Student: The target is diadenosine tetraphosphate (Ap4A) hydrolase, a HIT family protein from the Parcubacteria group.

Target sequence: MNLSNPIWEKFDLKNNLIKEYQYWNLLIRKNHVKLGSCVAILKRDAYPLSEVMPEEMAEYAILSKEVENSLRKSFDPHTIHHMALMFTDKHIHFHIIPRHNKSISFAGMDWDDDGIADPLIQKRAVVHQDVLNQVRNTIKENV

Starting binder: GEEEREAYIEKMRPVMADYILQAIEVMRKDGIKSKEAVLQEAISHFLDAMDLSPRANRYLTPEDVETMFREVFASMSPEEYGGYF

Here is the predicted structure of the unmutated complex.
């Protein structure tokens, strides 16, 4: 893994890591609007998604099962999205976004999923690292 | 077009001001009074959200975002950020 790649500082690998896999790092999302939002970032610097290797995606299936099981135990989401959008960051990664059909009280906050017309217009775009740490630790316990 | 891009930029200015205010609230808990640290926190979260937004990527580059955040913050009065700095 190339630690000098700026993506690791951007997503704050040091503080936000949930679990390191052979080919992926699973992190809590820094921009944390939907409770339990994660990002799985490929260690190899590759883009677009069609450049992924078969063994990398075989491991993503394992990662997906583990993180989804943890999210279900932790927060009971209605559904979980896996999105390889890469509109800004041209490096293979998946946003893993749980969606909720009920209000959840967690880490001293109420989390409501009222839909998103524009992902940039959010009530809770910036949350304190202490909140991120509590979410990460809950997910990490159940992975 | 360019008219649509300009309208989008104007729409995003108050959104960026809100990101700055949210970053200030977070930094207040840690006692951090650096304007640059506030800007970098706000920019970082906006860029994270931007990866999910085709409209934002149609009209803005990351460089545009940094420039806009600096302009927005420079235009805010001390009253708007509660005299934090």
């Amino acid at each position: 893994m190339n630690l000098s790649n700026p993506i690791w500082e951007k997503f704050d690998l040091k503080n936000n890591l949930i679990k390191e896999y052979q080919y992926w790092n699973l992190l809590i999302r820094k921009n944390h609007v939907k409770l339990g939002s994660c990002v799985a970032i490929l260690k190899r610097d590759a883009y677009p998604l069609s450049e992924v290797m078969p063994e990398e995606m075989a491991e993503y299936a394992i990662l997906s099962k583990e993180v989804e099981n943890s999210l279900r135990k932790s927060f009971d989401p209605h559904t979980i999205h896996h999105m390889a959008l890469m509109f800004t960051d041209k490096h293979i990664h998946f946003h893993i976004i749980p969606r909720h059909n009920k209000s959840i009280s967690f880490a001293g906050m109420d989390w409501d999923d009222d839909g998103i017309a524009d992902p940039l217009i959010q009530k809770r775009a910036v949350v304190h690292q202490d909140v991120l740490n509590q979410v990460r630790n809950t997910i990490k316990e159940n992975v | 077009g360019e008219e649509e891009r300009e309208a989008y930029i104007e729409k995003m200015r108050p959104v960026m001001a809100d990101y700055i205010l949210q970053a200030i609230e977070v930094m207040r808990k840690d006692g951090i009074k650096s304007k640059e640290a506030v800007l970098q926190e706000a920019i970082s979260h906006f860029l994270d959200a931007m990866d999910l937004s085709p409209r934002a990527n149609r009209y803005l580059t990351p460089e545009d975002v940094e420039t806009m955040f600096r302009e927005v913050f420079a235009s805010m009065s001390p009253e708007e950020y509660g005299g934090y700095f």

Tutor: Every structure and change in binding here is computed, not measured.

Student: The first step is K11L/R55I, in binder helices 1 and 3. The starting design has no reliable pose, so the old contacts are unknown. Where is the variant predicted to stand?

Tutor: Far ahead, and it becomes the incumbent. Neither new residue touches the target steadily, so contacts don't explain the gain.

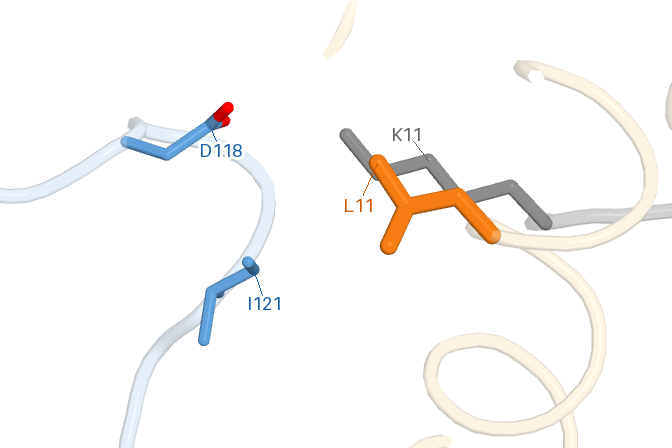
K11L near target Asp118 and Ile121, with the old side chain gray, the new one orange and target residues blue. These views use one predicted model apiece and draw its polar contacts as dashes; a bond that most other predictions lack is treated as absent in the text.

Student: Next is Y19F/A49S. Tyr19, in helix 1, hydrogen-bonds to the backbone of target Leu120 and rests against Leu120 and Ala125. Ala49, in helix 2, grazes target Asn31 and neighbors. Is predicted binding lower or higher?

Tutor: Lower, so the incumbent stays. Ser49 bonds to target Asn31, but Phe19 keeps only the Ala125 contact. Losing the tyrosine hydroxyl may be the cost, though both replacements could contribute.

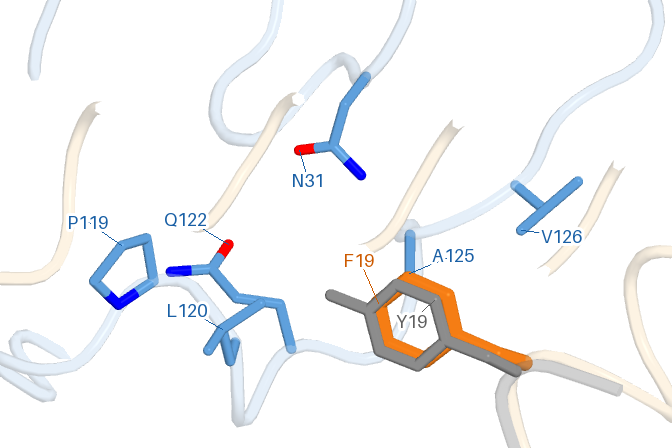
Y19F with target Leu120 and Ala125.

Student: V15A/Y19M changes Tyr19 along with Val15, which lies against target Ile121 one helical turn earlier. Is the binder predicted to attach better?

Tutor: No, less well. Ala15 only brushes target Leu120, and Met19 meets Val126. Again the backbone bond from position 19 is missing, which may matter.

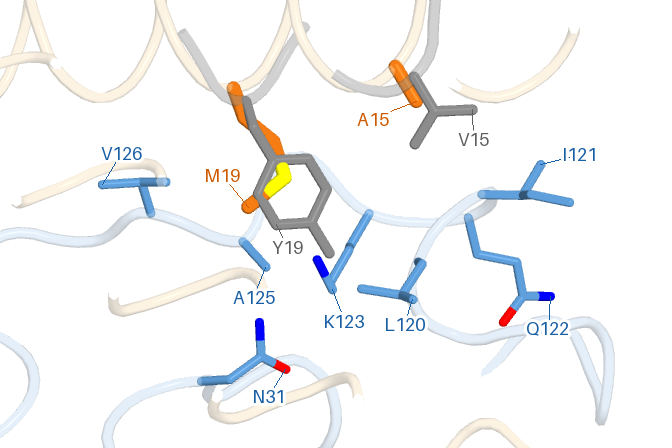
V15A/Y19M with target Leu120, Ile121 and Val126.

Student: In helix 2, Asp51 hydrogen-bonds to target Thr88, His93, His95 and the backbone of Phe87 and Thr88. Ile55 has no steady partner. Would D51S/I55E compromise the modelled hold?

Tutor: Yes, likely. Ser51 trades that network for a bond to target Arg29, and Glu55 puts negative charge near target Asp118. Either could hurt, since serine cannot match a carboxylate's bonding and like charges repel.

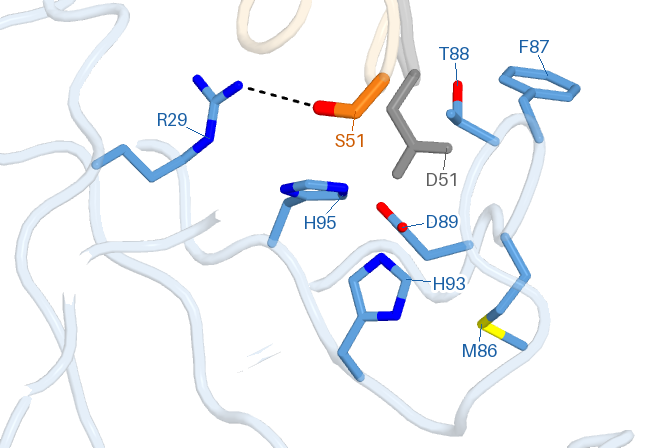
D51S with target Arg29, Thr88, His93 and His95.

Student: V15A/L47Y pairs the Val15 replacement with one at Leu47, in helix 2, which just reaches target Thr88. Is predicted binding preserved, improved or reduced?

Tutor: Improved, and both carry forward. Tyr47 lies against target Thr88, while binder Met12 settles onto Leu120 and Ile121, perhaps using room left by Ala15. That Ala15 is tolerated here casts suspicion on Met19 in the earlier pair.

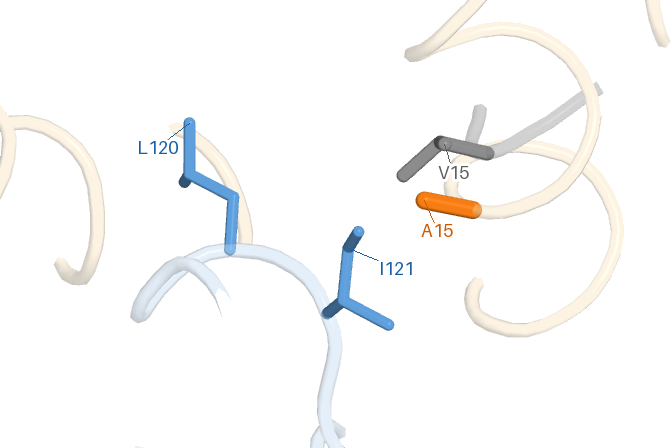
V15A with target Leu120 and Ile121.

Student: Now D18N/S44E/R58M. Ser44, in helix 2, hydrogen-bonds to target Lys30. Asp18 and Arg58, in helices 1 and 3, have no steady partners. Does the variant lose predicted affinity?

Tutor: No, it gains, and becomes the incumbent. Glu44 forms a salt bridge with target Lys30, Asn18 bonds to the backbone of Gln122, and Met58 makes no lasting contact. Both new polar links plausibly help, but neither is isolated.

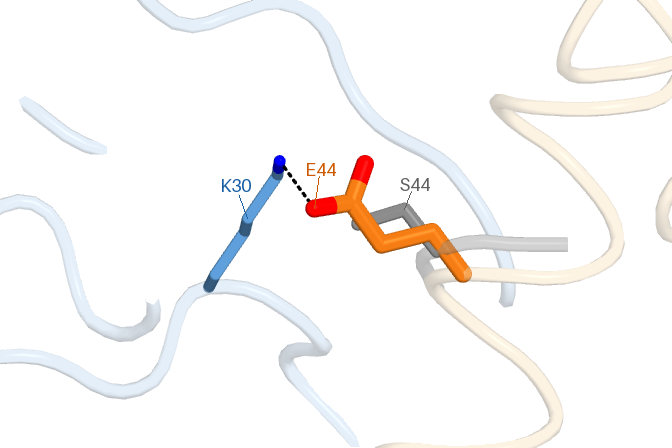
S44E with target Lys30.

Student: Tyr8, in helix 1, touches and hydrogen-bonds to target Asp118, while Ala49 skims Arg29, Asn31, Leu120 and Gln122. Where do predictions place Y8L/A49Q against the incumbent?

Tutor: Far behind, with no trustworthy pose. Leucine cannot make Tyr8's hydrogen bond, and glutamine may crowd the space around position 49.

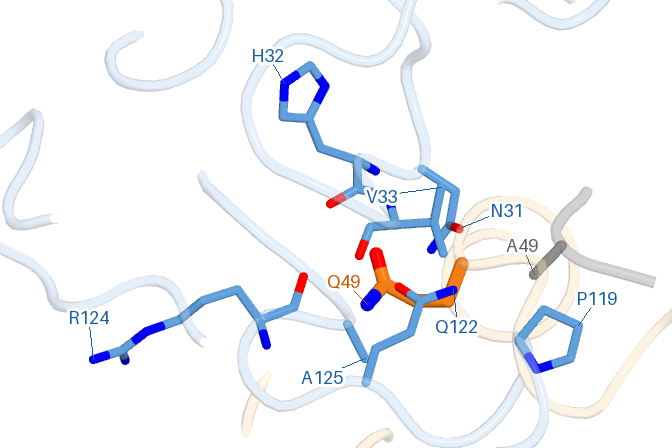
A49Q laid onto the incumbent's pose, with target Asn31, Pro119 and Gln122.

Student: In helix 1, Met12 covers target Asp118, Leu120 and Ile121, and Val26 covers Val126, Val127 and His128. Is computed binding lower or higher after M12V/V26S?

Tutor: Lower. Val12 scarcely reaches target Leu120, and Ser26 keeps only His128. Both side chains shrink, probably leaving hydrophobic surface uncovered.

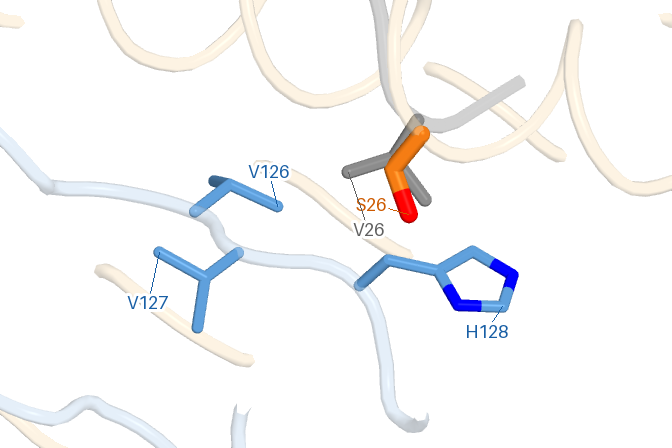
V26S with target Val126, Val127 and His128.

Student: Asp30, in helix 1, hydrogen-bonds to target His128, and Asn57, in helix 3, leans on Phe87. After D30R/N57W, is attachment expected to be better?

Tutor: No, much poorer. Trp57 still meets target Phe87, but Arg30 loses His128, and binder Tyr19 leaves Ala125 and Val126. Binder Asp48 gains a salt bridge to target Lys10, but that apparently cannot make up for helix 1 loosening.

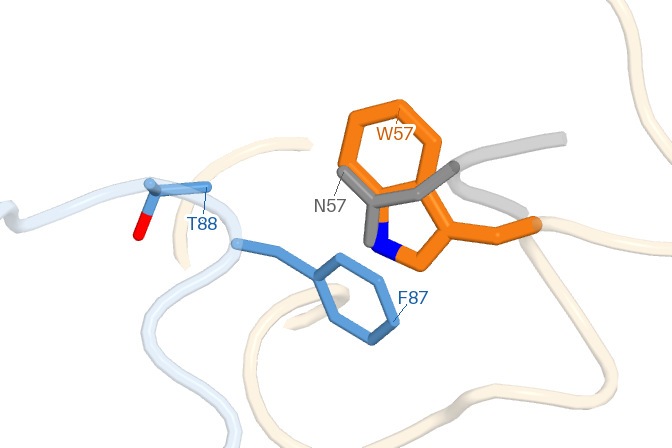
N57W with target Phe87 and Thr88.

Student: Y8H/L11Y/Y19W alters three helix 1 residues. Tyr8 bonds to target Asp118, Leu11 now touches Ile121, and Tyr19 bonds to Leu120's backbone. Would it compromise the predicted hold?

Tutor: Yes, severely. Tyr11 keeps target Ile121, and Trp19 touches Asn31, Ala125 and Val126, but His8 has no steady partner. Both tyrosine hydrogen bonds vanish, suggesting that an aromatic ring alone is insufficient.

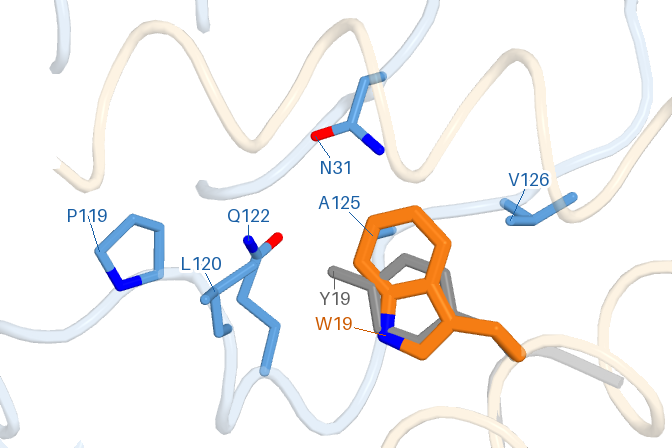
Y19W with target Asn31, Leu120, Ala125 and Val126.

Student: In helix 2, Glu44 pairs with target Lys30, and Leu52 nestles among Arg29, Val33, His95 and Pro119. Is modelled binding preserved, improved or reduced by E44V/L52V?

Tutor: Greatly reduced. Val44 cannot form the salt bridge, and Val52 retains only target His95 and Pro119, probably being too short to fill the site.

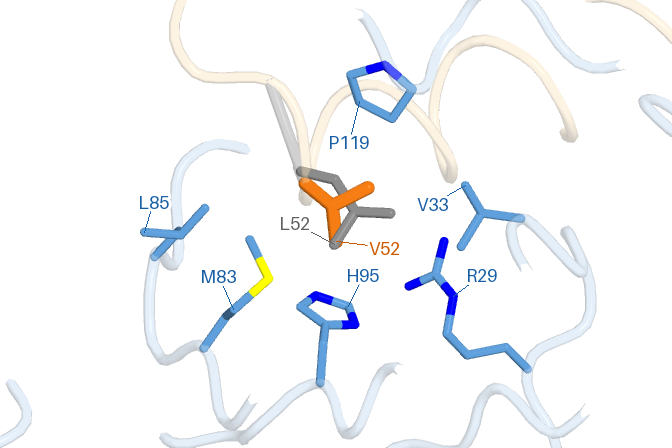
L52V with target Arg29, Val33, His95 and Pro119.

Student: L52R/S53D changes that leucine and the loop residue Ser53, which sits against target Pro119 and Leu120. Does the variant lose predicted affinity?

Tutor: Yes, a great deal, and no dependable pose emerges. Arg52 would bring positive charge near target Arg29, and Asp53 would set a charge against nonpolar side chains. Either might disrupt docking.

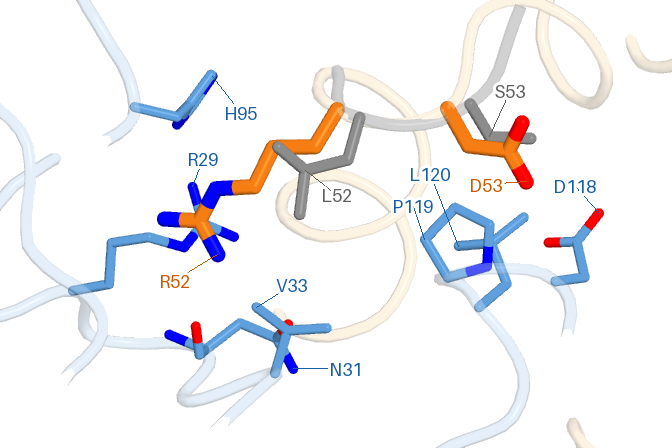
L52R/S53D laid onto the incumbent's pose, with target Arg29, Pro119 and Leu120.

Student: In helix 2, Glu41 grazes target Val126, and Glu44 has its bridge to Lys30. How does E41K/E44F compare with the incumbent in the predictions?

Tutor: It falls far behind. Neither new residue holds a contact. As with Val44, the bridge is gone, and Lys41 makes this stretch more positive, which may suit target Lys30 poorly.

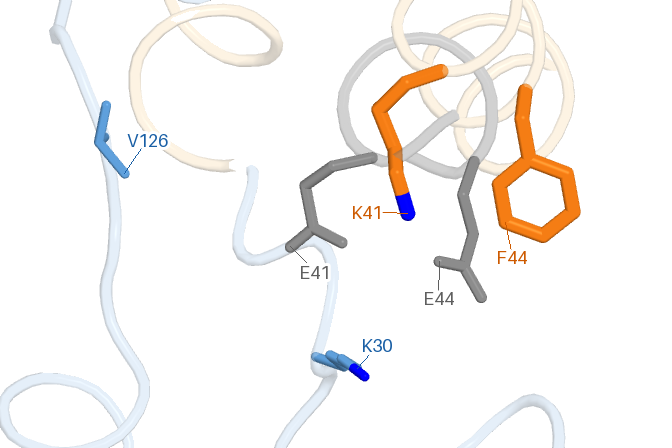
E41K/E44F with target Lys30 and Val126.

Student: A49Y/P54I replaces the lightly touching Ala49 and helix 3's Pro54, which rests on target Phe87. Is expected binding lower or higher?

Tutor: Much lower. Tyr49 reaches target Pro119 and Ile54 keeps Phe87, but helix 1 loses contacts with Asp118 and Ile121. The bulky ring may displace that target loop, though losing proline could also matter.

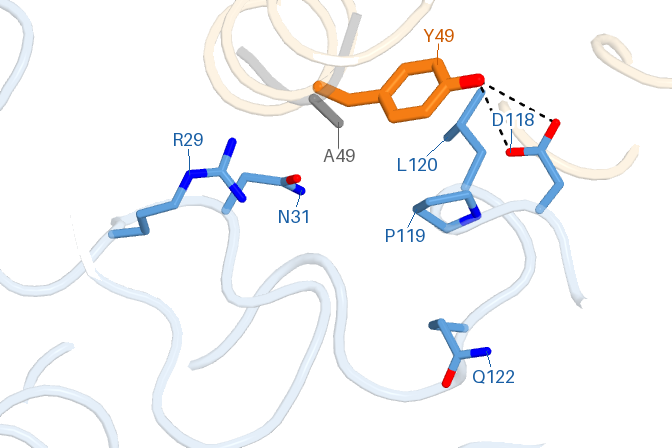
A49Y with target Asp118, Pro119 and Leu120.

Student: Gln22, in helix 1, bonds to the backbone of target Lys123, Ala125 and Val126. In helix 2, Asp48 forms a salt bridge with target Arg29, and Met50 touches Leu120. Does Q22A/D48Q/M50I attach better in the model?

Tutor: No, far less well, and its placement is uncertain. Alanine cannot make those backbone bonds, glutamine lacks the bridging charge, and isoleucine is more rigid than methionine. Their shares cannot be separated.

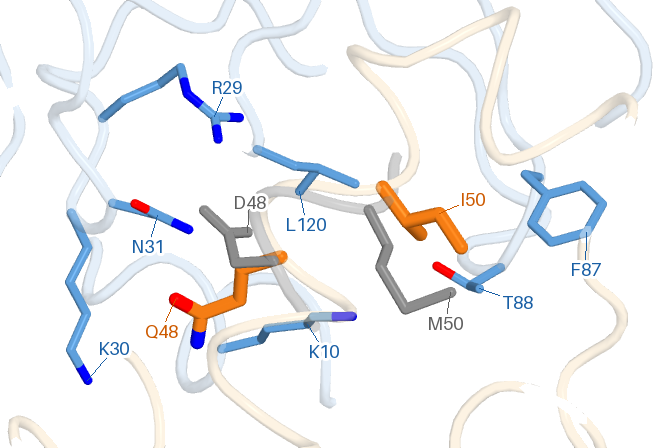
D48Q/M50I with target Arg29, Asn31 and Leu120.

Student: His45, in helix 2, lies against target Lys30 and Val126 and bonds to Ala125's backbone. Met50 rests on Leu120. Would H45K/M50L compromise the computed hold?

Tutor: Yes, badly, leaving no reliable pose. Lys45 might repel target Lys30, and branched leucine may fit less well than flexible methionine. Neither replacement at position 50 appears alone, so that remains tentative.

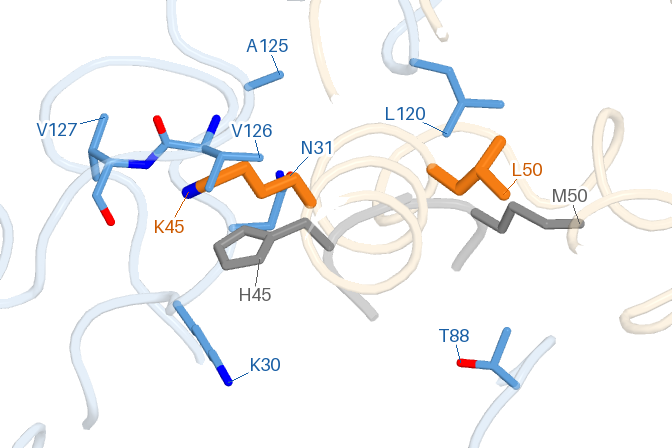
H45K/M50L laid onto the incumbent's pose, with target Lys30, Leu120 and Ala125.

Student: Which design is best overall?

Tutor: The incumbent carrying K11L/V15A/D18N/S44E/L47Y/R55I/R58M. It is predicted to bind far better than the start, with a confidently modelled interface.

Final binder: GEEEREAYIELMRPAMANYILQAIEVMRKDGIKSKEAVLQEAIEHFYDAMDLSPIANMYLTPEDVETMFREVFASMSPEEYGGYF

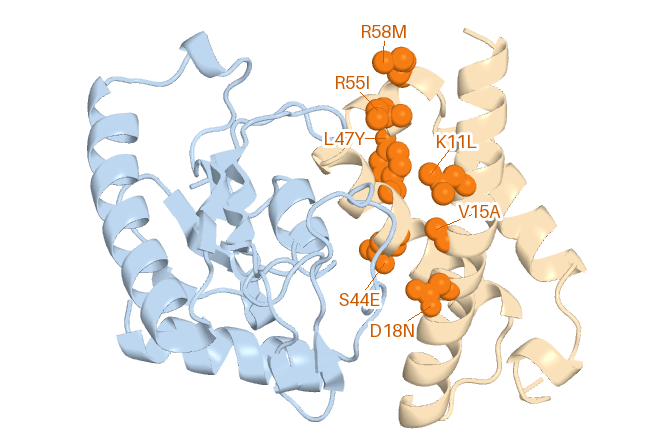
The final complex, target pale blue and binder pale orange, with side chains that differ from the start as orange spheres.

Student: What does this target want from a binder?

Tutor: The predictions favor helix 1 lying along the target loop from Asp118 to His128. Binder Leu11, Met12 and Val26 supply hydrophobic cover, Tyr8 and Asp30 hydrogen-bond to side chains, and Asn18, Tyr19 and Gln22 bond to the backbone.

In helix 2 they favor acids, with Glu44 facing target Lys30, Asp48 facing Arg29, and Asp51 bonding to Thr88, His93 and His95. Binder His45, Tyr47, Met50 and Leu52 provide packing, followed by Ser53 against target Pro119 and Pro54 against Phe87.

They disfavor enlarging binder Ala49, replacing Tyr8 or Tyr19, shrinking the hydrophobic contacts, and placing like charges near target Arg29, Lys30 or Asp118. Because the replacements come in groups, each single-position preference remains an inference.